Student: What catches my eye on this target is a phenylalanine in a loop, an aromatic ring within a binder's reach. The target is a small ubiquitin-related modifier (SUMO) from Brassiceae, and the binder is a 74-residue minibinder.
Target: MSATQEDDKKPVDEGEARIILKVKIVDGYEVIFRMQRSAQLKKLMNAFCDRNFVDFDSIIFLFDGRPLRAEQTPDELDMKDGDEIEAMLNQSGGP
Starting binder: SNDKKAKRLIALLRFKYRVLKHAVKRGKYNRERLIKILENAIDILKEVKKISPKFVKEAAEIVKEILKIIEKAQ
Which binder residues meet that ring?

Tutor: The ring is the target's F53. In the starting design, R33, K36 and I37 on binder helix 2 lie against it. Helix 1 covers the rest: A11 touches D27, L12 touches Y29, F15 reaches I25 and N52, V19 meets V54, and R26 forms a salt bridge with D55. All these structures, and every verdict on binding below, come from a prediction model; nothing was measured in a lab. The starting design is our first reference.

Student: Take two replacements on helix 1 together, V19→L and R26→D. How does that mutant do?

Tutor: It scores below the reference. The model finds no trustworthy placement for it, so the new contacts are unknown. R26→D puts a negative charge where a positive one paired with the target's D55, and repulsion may contribute, but the two replacements can't be separated.

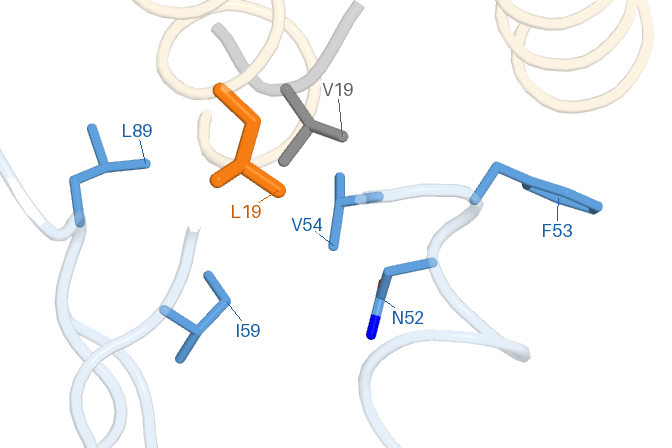
Close-up of V19→L, old side chain gray, new one orange, with target residues N52, F53, V54, I59 and L89 in blue. Dashes in these pictures mark polar contacts in a single prediction; a bond that most other predictions lack is treated as absent in the text.

Student: Against the same reference, what about R8→Y with F15→M, also on helix 1?

Tutor: This mutant is predicted to bind worse. R8 only grazes the target's D27, while F15 rests on I25 and N52. Again the pose is unreliable. Losing F15's aromatic ring may matter, though R8→Y could equally be responsible.

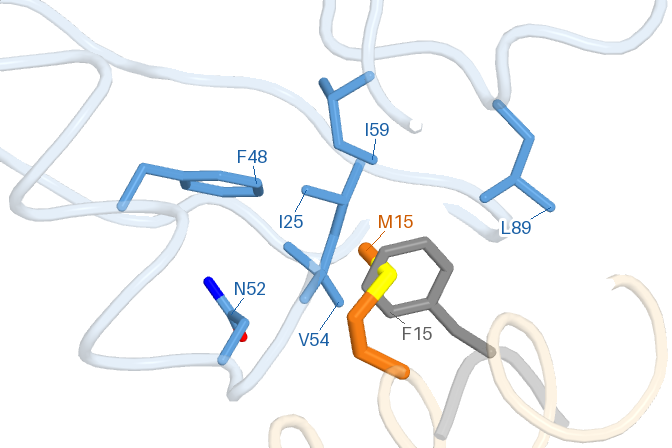
Close-up of F15→M with target residues I25, F48, N52, V54, I59 and L89.

Student: Now a single replacement on helix 2, beside F53: K36→D.

Tutor: Computed binding goes up, by a large margin, so D36 is carried forward in the new reference. The contacts don't explain it well: D36 still touches F53, as K36 did, and the one listed gain is V19 reaching the target's I59. Perhaps a negative charge sits more easily among the binder's many positive ones.

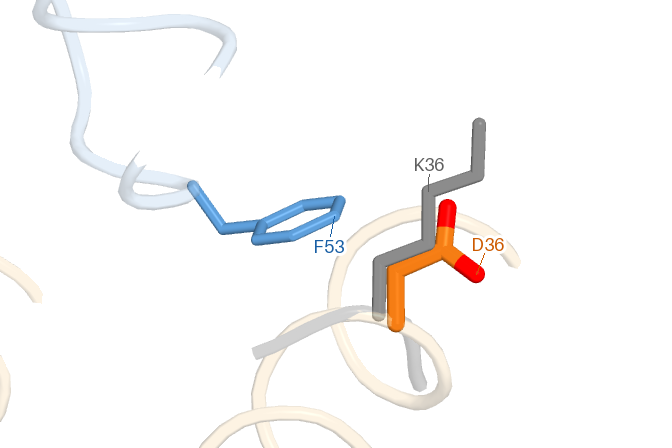
Close-up of K36→D, the old binder laid onto the new pose, with target residue F53.

Student: With D36 in place, try R18→N and V19→L on helix 1.

Tutor: The mutant scores far below the reference. There, R18 lies along the target's L89, and V19 touches V54, D55 and I59. No dependable pose shows what replaces those contacts. Asparagine's shorter side chain may cover L89 less well, but the leucine is an equal suspect.

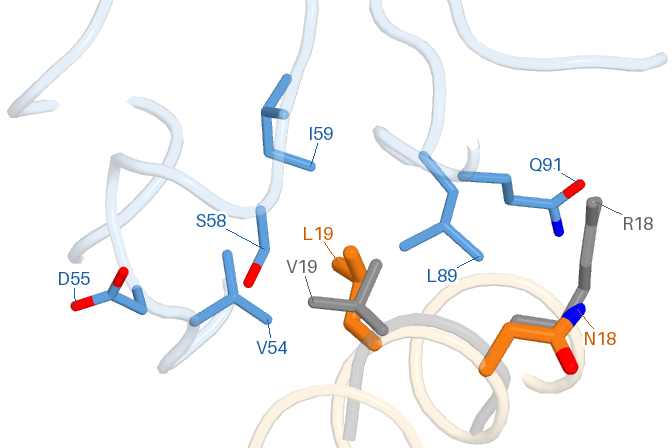
Close-up of R18→N and V19→L with target residues V54, D55, S58, I59, L89 and Q91.

Student: L12→I looks mild, since both side chains are greasy and equal in size. What happens?

Tutor: Predicted binding is far worse. L12 touches the target's Y29 and N52, and the mutant has no pose firm enough to compare. As the two side chains differ only in branching, shape is the likely issue at this spot on helix 1.

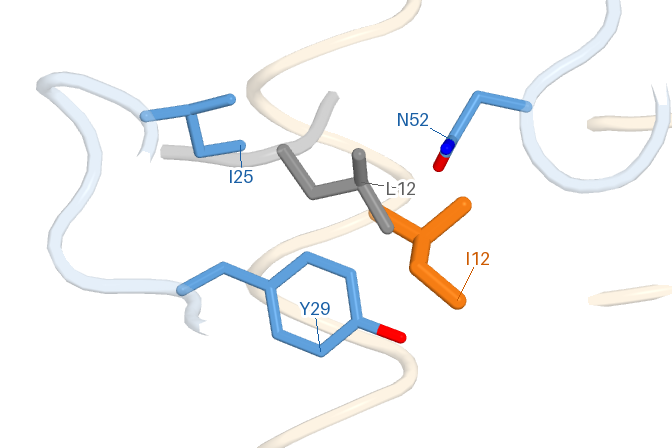
Close-up of L12→I with target residues I25, Y29 and N52.

Student: And larger rings on the same face, L12→F plus F15→W?

Tutor: Computed binding drops sharply. F12 touches I25 and Y29 but leaves N52. W15 keeps I25 and F48 and adds V26, yet gives up V54, I59, A87 and M88. Nearby, K16 loses its hydrogen bond to the backbone of N52, and H22 loses one to S58. The two bulky rings probably don't fit together here, though neither was tested alone.

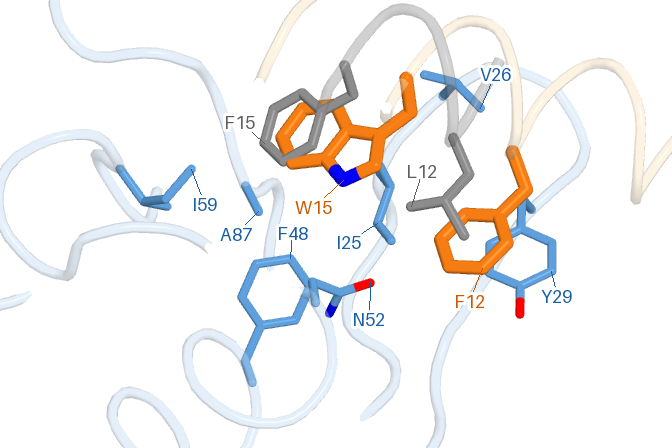
Close-up of L12→F and F15→W with target residues I25, V26, Y29, F48, N52, I59 and A87.

Student: Next, one replacement on each helix: R8→K and N40→H.

Tutor: This mutant is predicted to bind better, a plain gain rather than a large one, and both replacements join D36 in the new reference. K8 keeps R8's positive charge and its contacts with the target's G28 and Y29. H40 still touches F53 and now N52 too. An aromatic histidine plausibly suits F53, but the gain belongs to the pair.

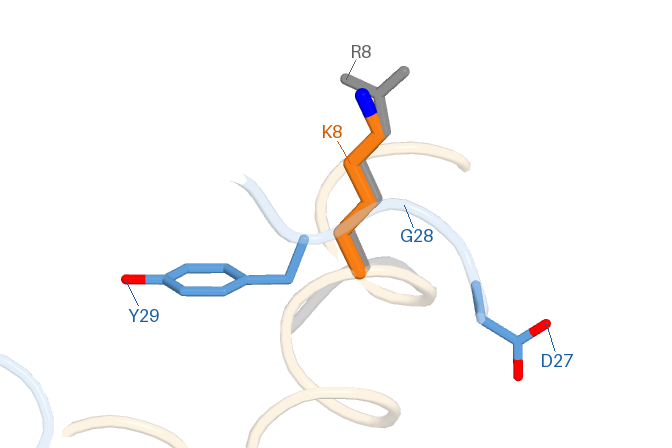
Close-up of R8→K with target residues D27, G28 and Y29.

Student: From that reference, K16→I and V19→S on helix 1?

Tutor: It scores far below. K16's side chain had a hydrogen bond to the backbone of N52; I16 merely skims N52 and V54. S19 keeps V54 and gains a hydrogen bond to S58, but leaves D55 and I59. H22 lets go of S58. New links from K28 to D55 and from H40 to N52 don't make up for this. Trading grease for polarity at 19 and the reverse at 16 probably mismatches both spots.

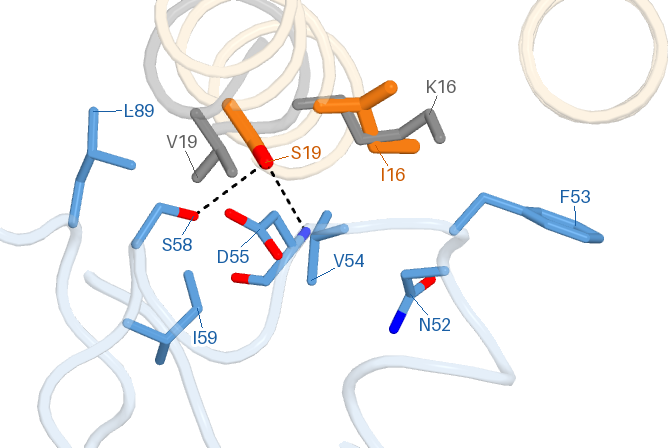
Close-up of K16→I and V19→S with target residues N52, F53, V54, D55, S58, I59 and L89.

Student: What about K8→F on helix 1 with R33→G on helix 2?

Tutor: Predicted binding is much worse, and the model can't place the mutant reliably. In the reference, K8 touches G28 and Y29, while R33 lies on F53 and hydrogen-bonds to the backbone of V54. Glycine has no side chain to do R33's work, a likely part of the loss, but K8→F may share the blame.

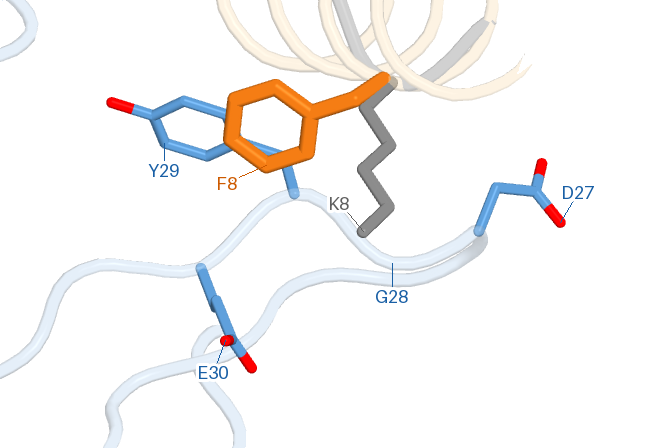
Close-up of K8→F, the mutant laid onto the earlier design's pose, with target residues D27, G28, Y29 and E30.

Student: Then V19→S by itself?

Tutor: Far below the reference, even alone. S19 gains hydrogen bonds to S58 and to the backbone of D55, and keeps V54, but no longer touches I59. R26 loses its salt bridge with D55, and H22 its hydrogen bond to S58. F15 and R18 pick up L89, which isn't enough. A small polar side chain likely serves this greasy patch poorly.

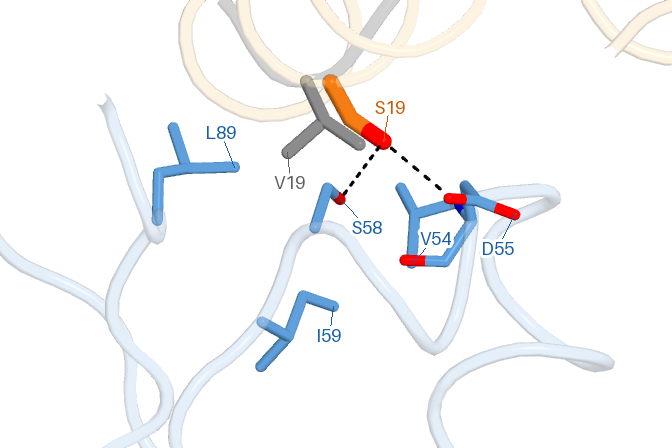
Close-up of V19→S with target residues V54, D55, S58, I59 and L89.

Student: In the loop between the helices, K28→R swaps one positive residue for another. Does it matter?

Tutor: Barely: the mutant scores level with the reference, which stays as it is. K28 has a salt bridge with the target's D57, and R28 keeps it. The retained charge is probably why little changes.

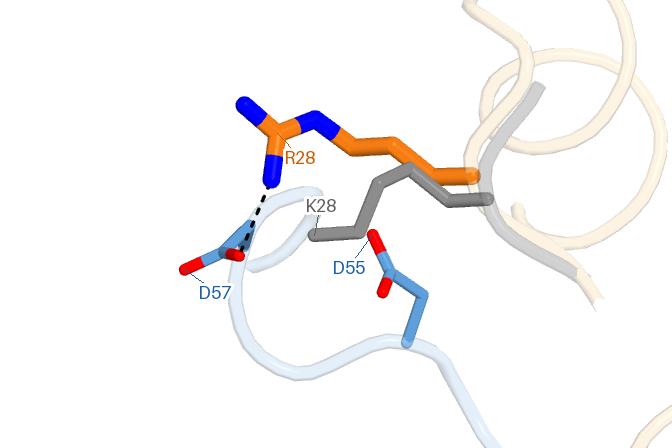
Close-up of K28→R with target residues D55 and D57.

Student: How about V19→Q together with R33→I?

Tutor: Computed binding falls a long way, with no settled pose to inspect. At stake are V19's contacts with V54, D55 and I59, and R33's with F53 and V54. Glutamine's polar end may sit badly near V54 and I59, but this pair alone can't say which replacement hurts.

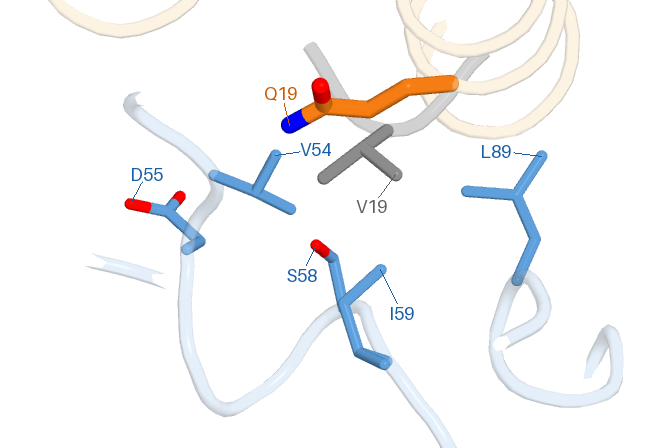
Close-up of V19→Q with target residues V54, D55, S58, I59 and L89.

Student: And K16→S alone? Serine can still hydrogen-bond.

Tutor: It is nonetheless predicted to bind far worse. S16 has no lasting contact with the target, so the bond to the backbone of N52 is gone; serine is probably too short to reach. V19 also loses D55, and H22 loses S58.

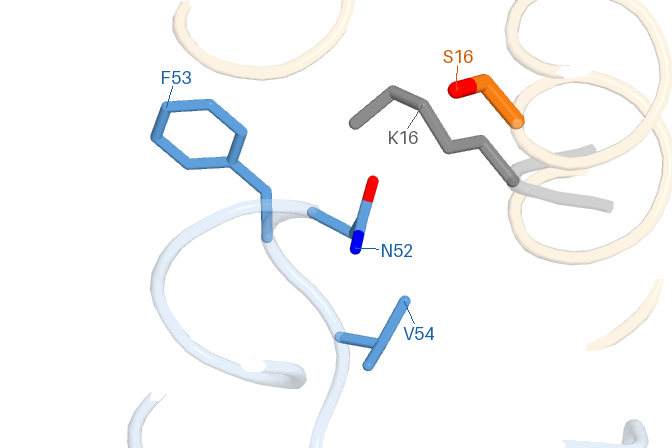
Close-up of K16→S with target residues N52, F53 and V54.

Student: Try F15→L and H22→K, both on helix 1.

Tutor: The mutant lands far below the reference. L15 keeps I25 and I59 but drops F48, V54, A87 and M88, probably because it is smaller than phenylalanine. K22 exchanges S58 and L89 for a hydrogen bond to the backbone of N90. V19 loses I59 as well. The two effects remain tangled.

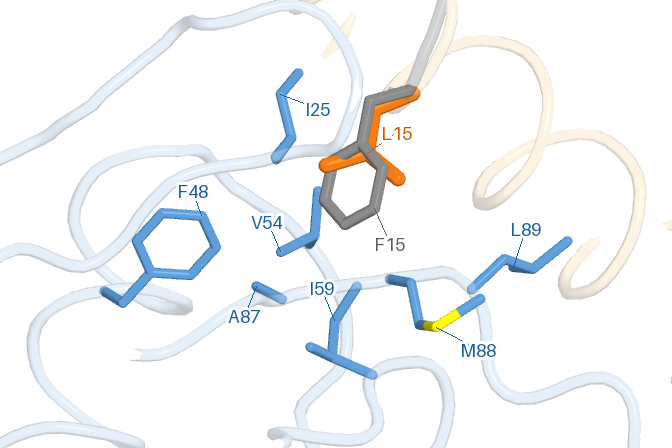
Close-up of F15→L with target residues I25, F48, V54, I59, A87, M88 and L89.

Student: K16→I on its own, then?

Tutor: Computed binding goes down steeply. I16 has only a fleeting touch on N52, and its hydrocarbon side chain can't form K16's hydrogen bond, a likely cause. Around it, K8 loses Y29, L12 loses N52 and V19 loses D55.

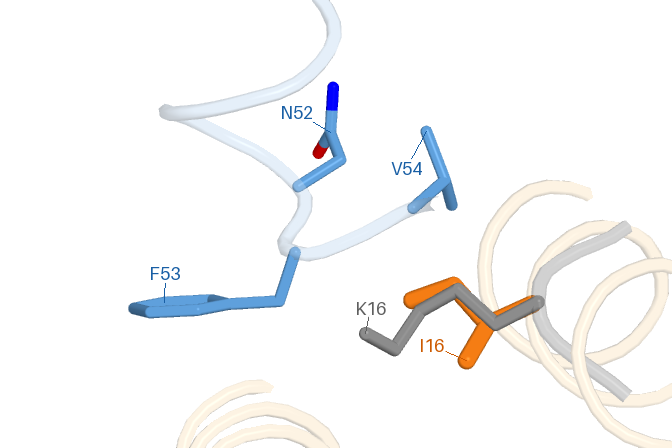
Close-up of K16→I with target residues N52, F53 and V54.

Student: A23→M on helix 1, combined with K28→R in the loop?

Tutor: Much worse than the reference, by prediction. M23 still touches D55 and R28 still pairs with D57, but F15 loses V54 and A87, and V19 loses D55. Since K28→R alone changed little, suspicion falls on A23→M, whose extra bulk may disturb its neighbors.

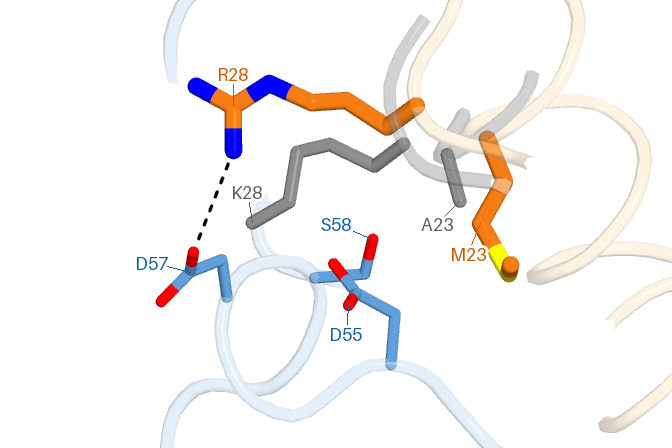
Close-up of A23→M and K28→R with target residues D55, D57 and S58.

Student: Two trimmed side chains on helix 1: A11→G and F15→L?

Tutor: It scores far below, without a believable pose. The reference has A11 against D27 and F15 across I25, F48, V54, I59, A87 and M88. Leucine probably fills that greasy pocket less fully, but glycine's part can't be ruled out.

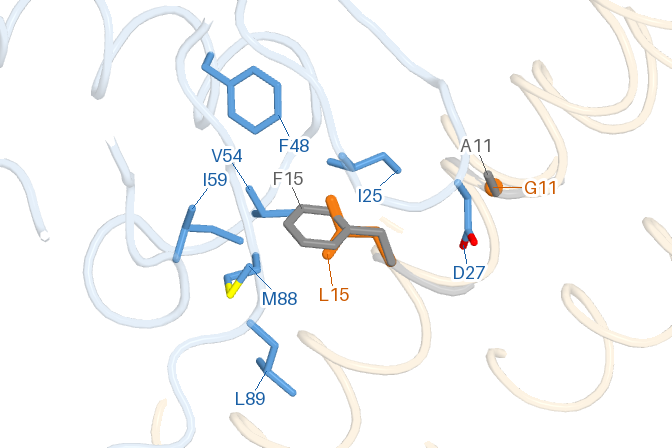
Close-up of A11→G and F15→L with target residues I25, D27, F48, V54, I59, M88 and L89.

Student: And R33→I alone?

Tutor: Predicted binding is far worse. I33 holds no stable contact, losing both F53 and the hydrogen bond to the backbone of V54, which isoleucine's side chain can't make. K8 shifts from G28 and Y29 to a salt bridge with E30, and L12 loses N52.

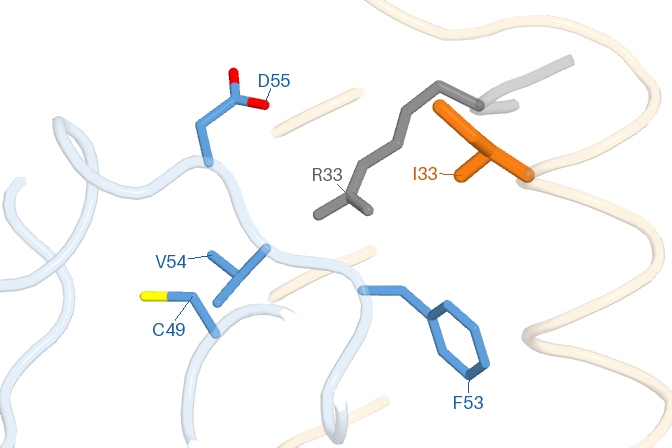
Close-up of R33→I with target residues C49, F53, V54 and D55.

Student: So which design comes out on top?

Tutor: The reference carrying R8→K, K36→D and N40→H. It scores far above the starting design, and its modelled interface is confident, though whether it really binds is unknown.
Best design: SNDKKAKKLIALLRFKYRVLKHAVKRGKYNRERLIDILEHAIDILKEVKKISPKFVKEAAEIVKEILKIIEKAQ

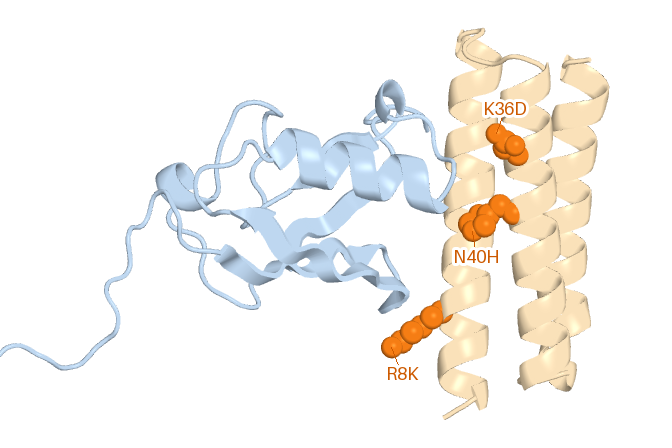
The whole final complex, target pale blue and binder pale orange, with the side chains that differ from the start as orange spheres.

Student: What, then, does this target want from a binder?

Tutor: The predictions favor a greasy stripe on helix 1, framed by polar and charged contacts. Keep leucine at 12, as even isoleucine fails there. Keep valine at 19, where serine alone costs a lot; leucine and glutamine also did badly, but only in company. Phenylalanine at 15 spans the pocket from I25 to M88, and methionine, tryptophan and leucine all came with losses, though never alone.

At 16, favor lysine, long enough to hydrogen-bond to the backbone of N52; avoid serine and isoleucine. At 33, favor arginine for F53 and the backbone of V54, and avoid isoleucine. At 28, either lysine or arginine answers D57. Near F53, aspartate at 36 is favored for reasons the contacts leave open, and histidine at 40 looks good alongside lysine at 8. Small alanine at 23 seems preferable to methionine. Be wary of changing H22, R26 or A11: each was altered only within a losing pair, so their own weight is unsettled.